Biochemist: What stands out in this binding site?

Structural biologist: A methionine on one of the target's helices, which the starting binder surrounds with leucines and phenylalanines. The target is an HTH arsR-type domain-containing protein from the Terrabacteria group. Every structure and binding effect we discuss is calculated, with nothing measured.

Biochemist: The target sequence is MNQSYLDSNNMGKTTRFLNGLSDPMRLQILSILGKKGRMNVGEISSNFKISRPAISHHLRILKDAGIVQYEKTGQEVYYWMDQDYIVYHLRNLANEMSSFSK

The starting minibinder, 76 residues long, is SIETIIEPISDLKKLLKAYMEYKKFKKISKKSGSSEDEAKKAKKKFKSALSKFFAKNGPDFLDLIKIFENGDFDLE

The two are predicted to dock like this:
Amino acid sequence: MNQSYLDSNNMGKTTRFLNGLSDPMRLQILSILGKKGRMNVGEISSNFKISRPAISHHLRILKDAGIVQYEKTGQEVYYWMDQDYIVYHLRNLANEMSSFSK
Amino acid sequence: SIETIIEPISDLKKLLKAYMEYKKFKKISKKSGSSEDEAKKAKKKFKSALSKFFAKNGPDFLDLIKIFENGDFDLE
């Protein structure tokens, strides 16, 4: 049985992952989360000039792509970067592409 | 900078599209044999796109991995 990283079952996740990373605002949000760790939407929004609903929209895209994790605590939703998930996909892409060069 | 991350990602999305095209024709060719020329053309196109990707983006793609792996995610 073929268990390639870029098989049909994993290609959708990989595409969604790359789409999640391919936006300037989302990369800025990730930079803040990488520097400051776990933050709620209000704390994230205070770093940016765009509206709070716009920040929430970006966070949902990142969450659906697996790039961030979230937890609801009381009335707040907290987010943090899933560094292992990001590194997993980037390393597997690099390995797969290196194998193609042979 | 943000551009050094976005550009390799954008080019990688294009490369994956070429890979999906190759895999599509390879699967058809393996089952029927009728699309063998299309599979060979798609493989050549994918290999060419792969070579161009590494020539343009190789260092930046490796740096992208290190940024996330090391936690040095400071975009200027």
């Amino acid at each position: 049985m073929n268990q390639s990283y870029l098989d049909s079952n994993n290609m959708g996740k990989t595409t969604r992952f790359l789409n999640g990373l391919s936006d300037p605002m989302r990369l800025q949000i990730l930079s803040i989360l990488g520097k400051k760790g776990r933050m709620n939407v209000g704390e994230i929004s205070s770093n940016f000039k765009i509206s709070r609903p716009a920040i929430s929209h970006h966070l949902r895209i990142l969450k659906d792509a697996g790039i961030v994790q979230y937890e609801k605590t009381g009335q707040e939703v907290y987010y943090w970067m899933d560094q292992d998930y990001i590194v997993y996909h980037l390393r597997n892409l690099a390995n797969e592409m290196s194998s193609f060069s042979k | 900078s943000i551009e050094t991350i976005i550009e390799p990602i954008s080019d990688l999305k294009k490369l994956l599209k070429a890979y999906m095209e190759y895999k599509k024709f390879k699967k058809i060719s393996k089952k029927s044999g009728s699309s063998e020329d299309e599979a060979k053309k798609a493989k050549k196109k994918f290999k060419s796109a792969l070579s161009k990707f590494f020539a343009k983006n190789g260092p930046d793609f490796l740096d992208l991995i290190k940024i996330f792996e090391n936690g040095d995610f400071d975009l200027e």

How do they fit together?

Structural biologist: That methionine is the target's M97. The binder's first helix runs from target P24 and L27 past L18 to M11. Its second covers target F100, M97 and L90, and a trailing loop reaches S31 and K35.

Biochemist: True or false: relative to the starting design, the binder substitution L12G is predicted to favor binding.

Structural biologist: False; it is predicted to disfavor binding strongly. L12, in the first helix, nestles against target L18 and M97, whereas glycine keeps no lasting contact. Binder L16 picks up target L18, but contacts with D23 and F100 disappear. Glycine probably leaves a hole and loosens the helix.

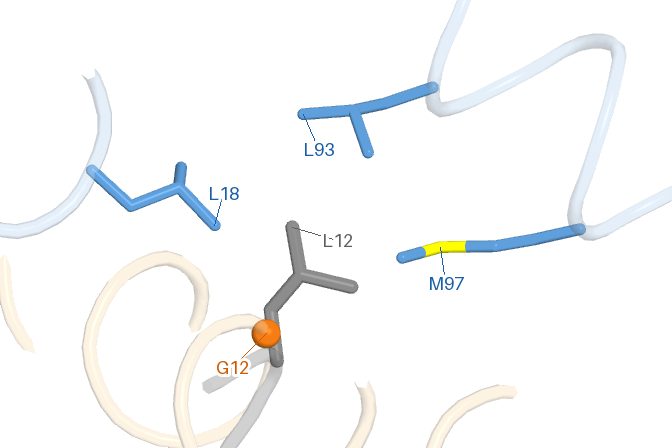
L12G beside target L18, L93 and M97, with the old side chain gray, the new one orange and target residues blue. Throughout, dashed lines are the polar contacts of just the one model drawn; the text counts only contacts that most of the models share.

Biochemist: Would E69K make a stronger or a weaker candidate?

Structural biologist: Much weaker, the predictions suggest. In the second helix, E69 forms a salt bridge with target R91, touches V87 and hydrogen-bonds to Q83 through its backbone. The lysine variant cannot be placed reliably, plausibly because it sets one positive charge against another.

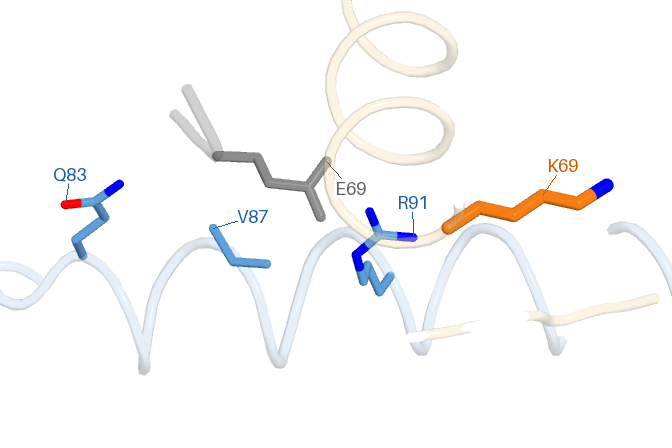
E69K laid onto the earlier design's pose, near target Q83, V87 and R91.

Biochemist: Is F73Y something I'd regret ordering?

Structural biologist: No, predicted binding improves, and this design becomes the current lead. In the loop, F73 lies against target L30 and S31. Tyrosine keeps the backbone hydrogen bond to S31 but trades L30 for G34 and M81, so the ring may sit better there. Elsewhere, binder I2 gains target L27, and binder K23 hydrogen-bonds to the backbone of target L6.

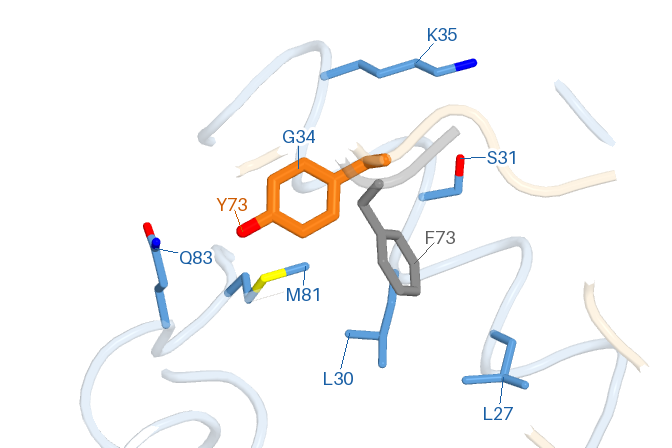
F73Y among target L27, L30, S31, G34, K35, M81 and Q83.

Biochemist: True or false: relative to the current lead, L50F should favor binding.

Structural biologist: False; it is expected to disfavor binding. L50, in the second helix, contacts target M97 and F100. Phenylalanine adds S101, but binder L15 and F54 lose M97, and binder Y19 loses M11. The larger ring seems to displace its neighbors.

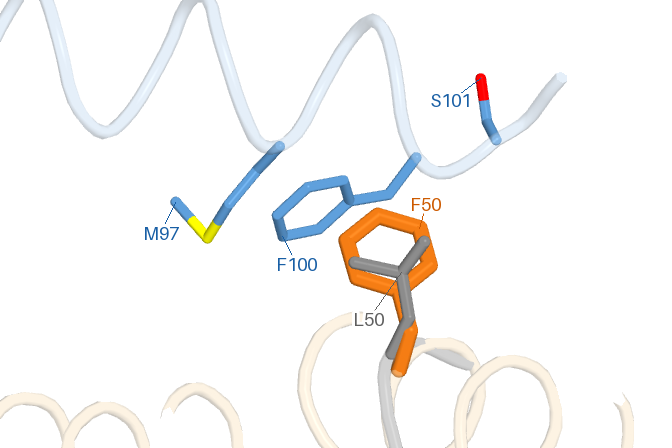
L50F beside target M97, F100 and S101.

Biochemist: Would F68V together with Y73D be stronger or weaker?

Structural biologist: Far weaker, by prediction. F68, in the second helix, fits against target M81, I86 and L90, and Y73 also touches M81. With both rings gone, no dependable binding arrangement emerges. Valine has less reach and aspartate brings charge to a largely nonpolar patch, but their effects cannot be separated.

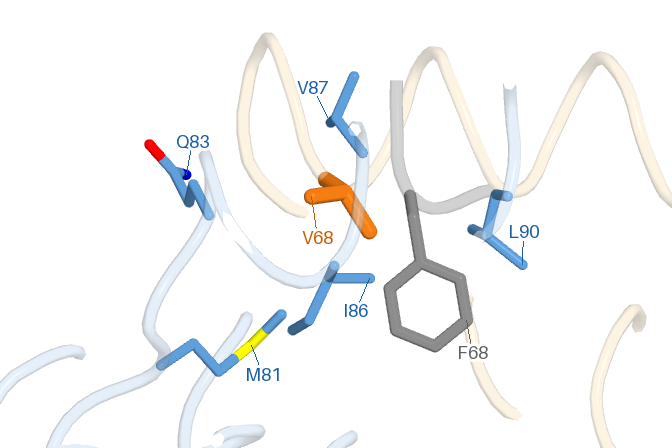
F68V with target M81, Q83, I86, V87 and L90.

Biochemist: Would I regret ordering K23R?

Structural biologist: Not really; predicted binding is unchanged, so the current lead stays. K23, in the first helix, hydrogen-bonds to the backbone of target L6, while arginine only grazes that residue. The bond apparently contributes little.

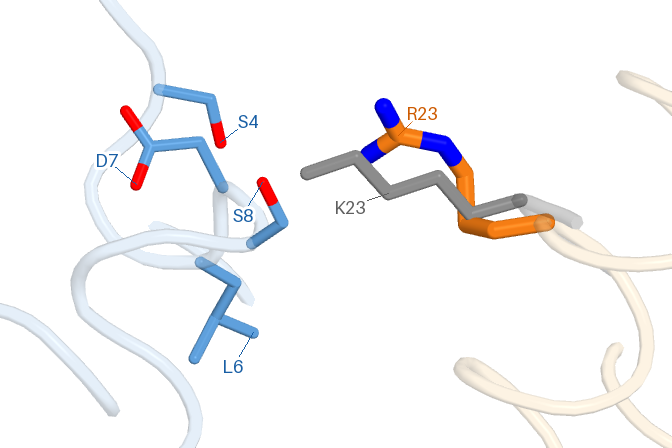
K23R near target S4, L6, D7 and S8.

Biochemist: True or false: the binder's I6L is expected to favor binding.

Structural biologist: False; predicted binding is unaffected, and it isn't kept. Both side chains sit in the first helix against target S22, D23 and L27. Leucine adds P24 while binder I9 loses target L18, which looks like an even exchange.

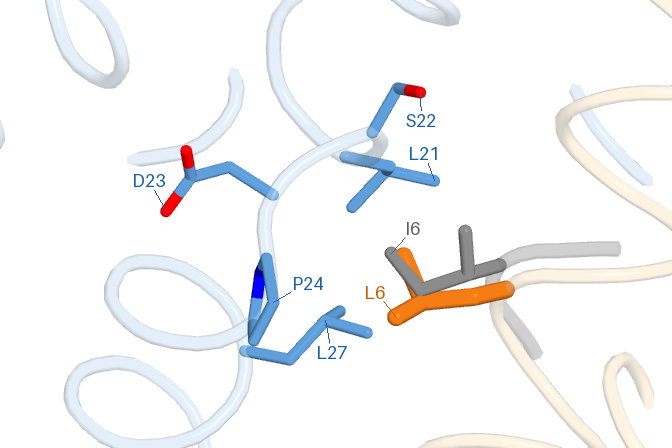
I6L beside target L21, S22, D23, P24 and L27.

Biochemist: Is L64M a stronger or a weaker candidate?

Structural biologist: Neither; it is modelled as equivalent, and L64 stays. From the second helix, either hydrophobic side chain reaches target L90. Binder L16 gains target L93, and binder K23 loses its hydrogen bond, with no evident net effect.

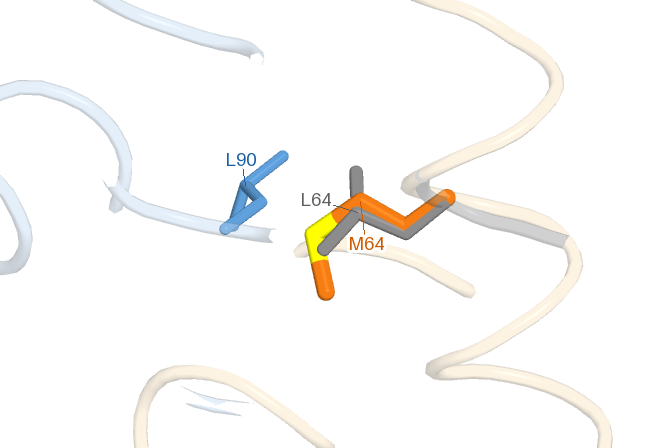
L64M next to target L90.

Biochemist: Would I regret ordering I6L combined with L12M?

Structural biologist: No, computed binding improves, and both substitutions enter the current lead. Binder L6 again adds target P24. M12 keeps target L18 and M97 and also reaches L93, while binder F46 gains M97 and binder I9 exchanges L18 for L27. Since I6L alone is neutral, the long, flexible methionine probably supplies the gain by filling the hydrophobic patch better, although the two could cooperate.

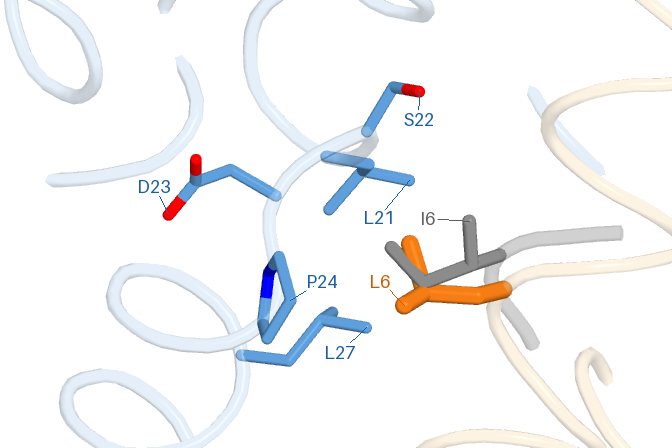
I6L with target L21, S22, D23, P24 and L27.

Biochemist: True or false: relative to this current lead, I2M should favor binding.

Structural biologist: False; it is predicted to disfavor binding. At the start of the first helix, I2 rests on target P24, L27 and Q28. Methionine leaves them for L30, and binder I9, F46 and F54 lose contacts too, despite some gains elsewhere. Compact, branched isoleucine seems to seat this end better.

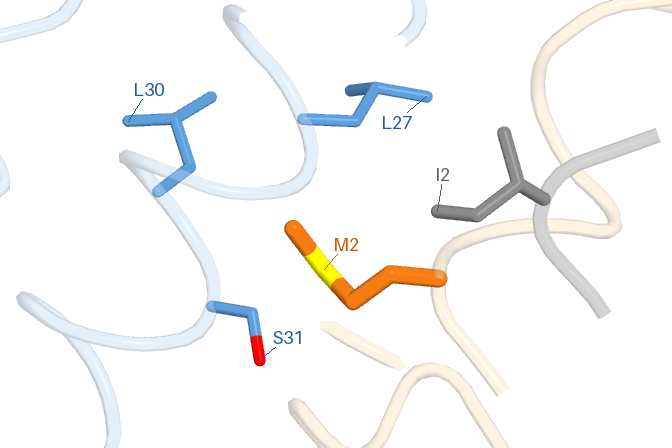
I2M near target L27, L30 and S31, with the old binder laid onto the new pose.

Biochemist: Would L75F be stronger or weaker?

Structural biologist: Neither, according to the prediction, so leucine remains. In the loop, L75 touches target S31. Phenylalanine also reaches L27, but binder I9 loses that same residue, so the contact may simply change hands.

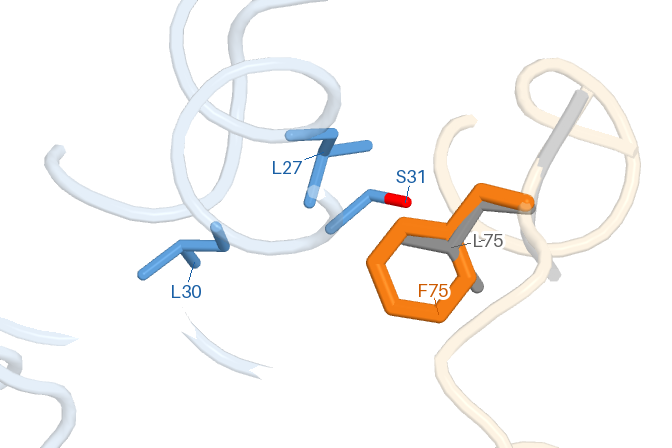
L75F beside target L27, L30 and S31.

Biochemist: Is M12Q an order I'd regret?

Structural biologist: Probably; predicted binding gets much worse. M12 sits among target L18, L93 and M97, and with glutamine the complex has no trustworthy placement. The side chains are similar in length, so the likely problem is burying a polar amide where it lacks hydrogen-bond partners.

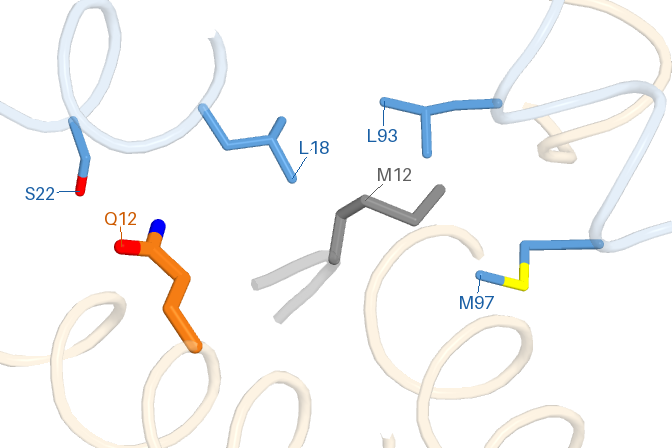
M12Q laid onto the earlier design's pose, near target L18, S22, L93 and M97.

Biochemist: True or false: K13Q with L50F is expected to favor binding.

Structural biologist: False; the pair is predicted to disfavor it strongly. In the first helix, K13 touches target L18 and S22 and hydrogen-bonds to N19. Glutamine keeps L18 and bonds to both N19 and S22, while F50 adds S101. However, binder I9 loses L27, F46 loses M97, and K47 loses its hydrogen bond to the backbone of target F100. L50F is unfavorable alone on an earlier lead, and glutamine's own contacts don't explain a larger drop.

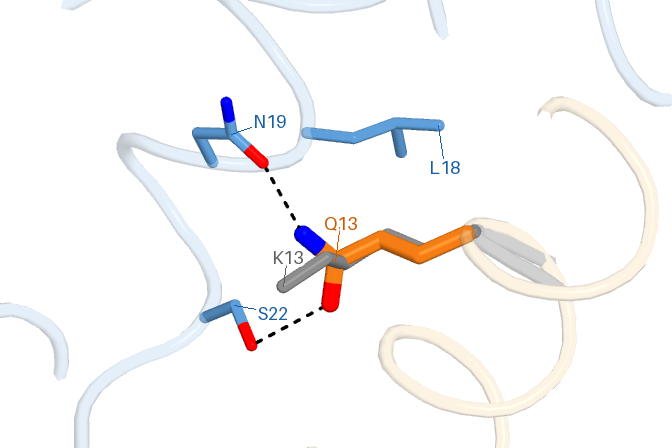
K13Q beside target L18, N19 and S22.

Biochemist: Would L50F with L75F be stronger or weaker?

Structural biologist: Weaker, the modelling suggests. F50 adds target S101, F75 adds L27 and L30, and binder Y73 gains a hydrogen bond to Q83. Yet binder I9, F46 and K47 suffer the same losses as in the previous design. With L75F neutral alone, crowding by F50 is the likelier cause.

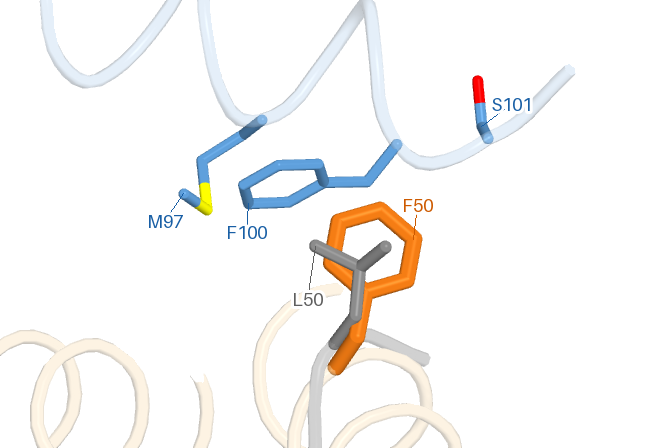
L50F with target M97, F100 and S101.

Biochemist: Would I regret ordering I5M with M12R?

Structural biologist: Probably; predicted binding falls sharply. In the first helix, I5 leans on target L27, and M12 fills the patch around L18, L93 and M97. The variant yields no credible docking. Burying arginine's charge is the natural suspect, given the glutamine result, but I5M may contribute.

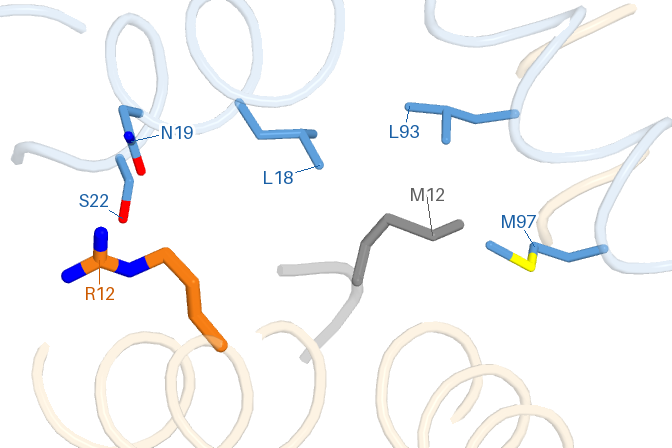
M12R laid onto the earlier design's pose, near target L18, N19, S22, L93 and M97.

Biochemist: True or false: D74N should favor binding.

Structural biologist: False; computed binding is unaffected, and aspartate stays. In the loop, D74 forms a salt bridge with target K35, which neutral asparagine merely brushes. That bridge may be worth little because water competes for both charges.

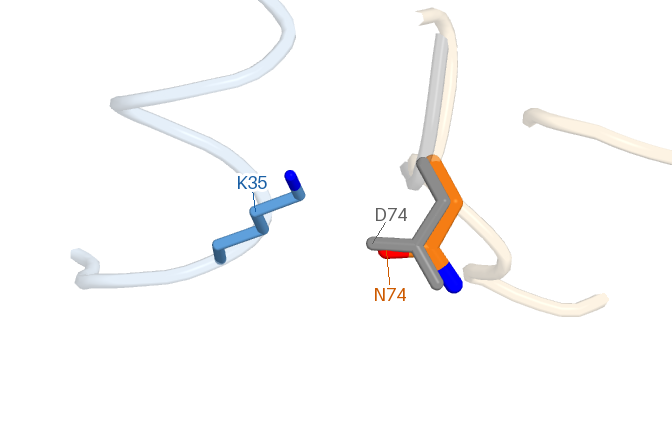
D74N next to target K35.

Biochemist: Which design comes out best overall?

Structural biologist: The one carrying I6L, L12M and F73Y. It is predicted to bind far better than the start, with a confidently modelled interface. Its sequence is SIETILEPISDMKKLLKAYMEYKKFKKISKKSGSSEDEAKKAKKKFKSALSKFFAKNGPDFLDLIKIFENGDYDLE

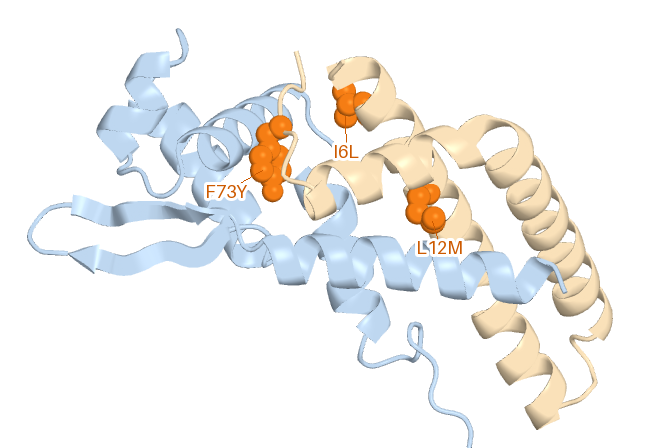
The whole final complex, with the target pale blue, the binder pale orange and side chains that differ from the start as orange spheres.

Biochemist: So what does this target want from a binder?

Structural biologist: The predictions favor well-fitted hydrophobic side chains around its L18, L93 and M97. Binder position 12 does best with methionine, alongside L6, and poorly with glycine or glutamine. Position 50 prefers leucine to phenylalanine beside target M97 and F100, and position 2 prefers isoleucine to methionine beside P24 and L27.

At the other end, they favor glutamate at binder position 69 facing target R91, and tyrosine at 73 by G34 and M81. The ring at 68 also looks worth keeping, though it is only replaced together with Y73. Binder positions 6, 23, 64, 74 and 75 tolerate the conservative substitutions tried.

The things to avoid, on these predictions, are a hole or polar group in the hydrophobic center, a positive charge opposite target R91, and bulk that gains a contact by displacing its neighbors.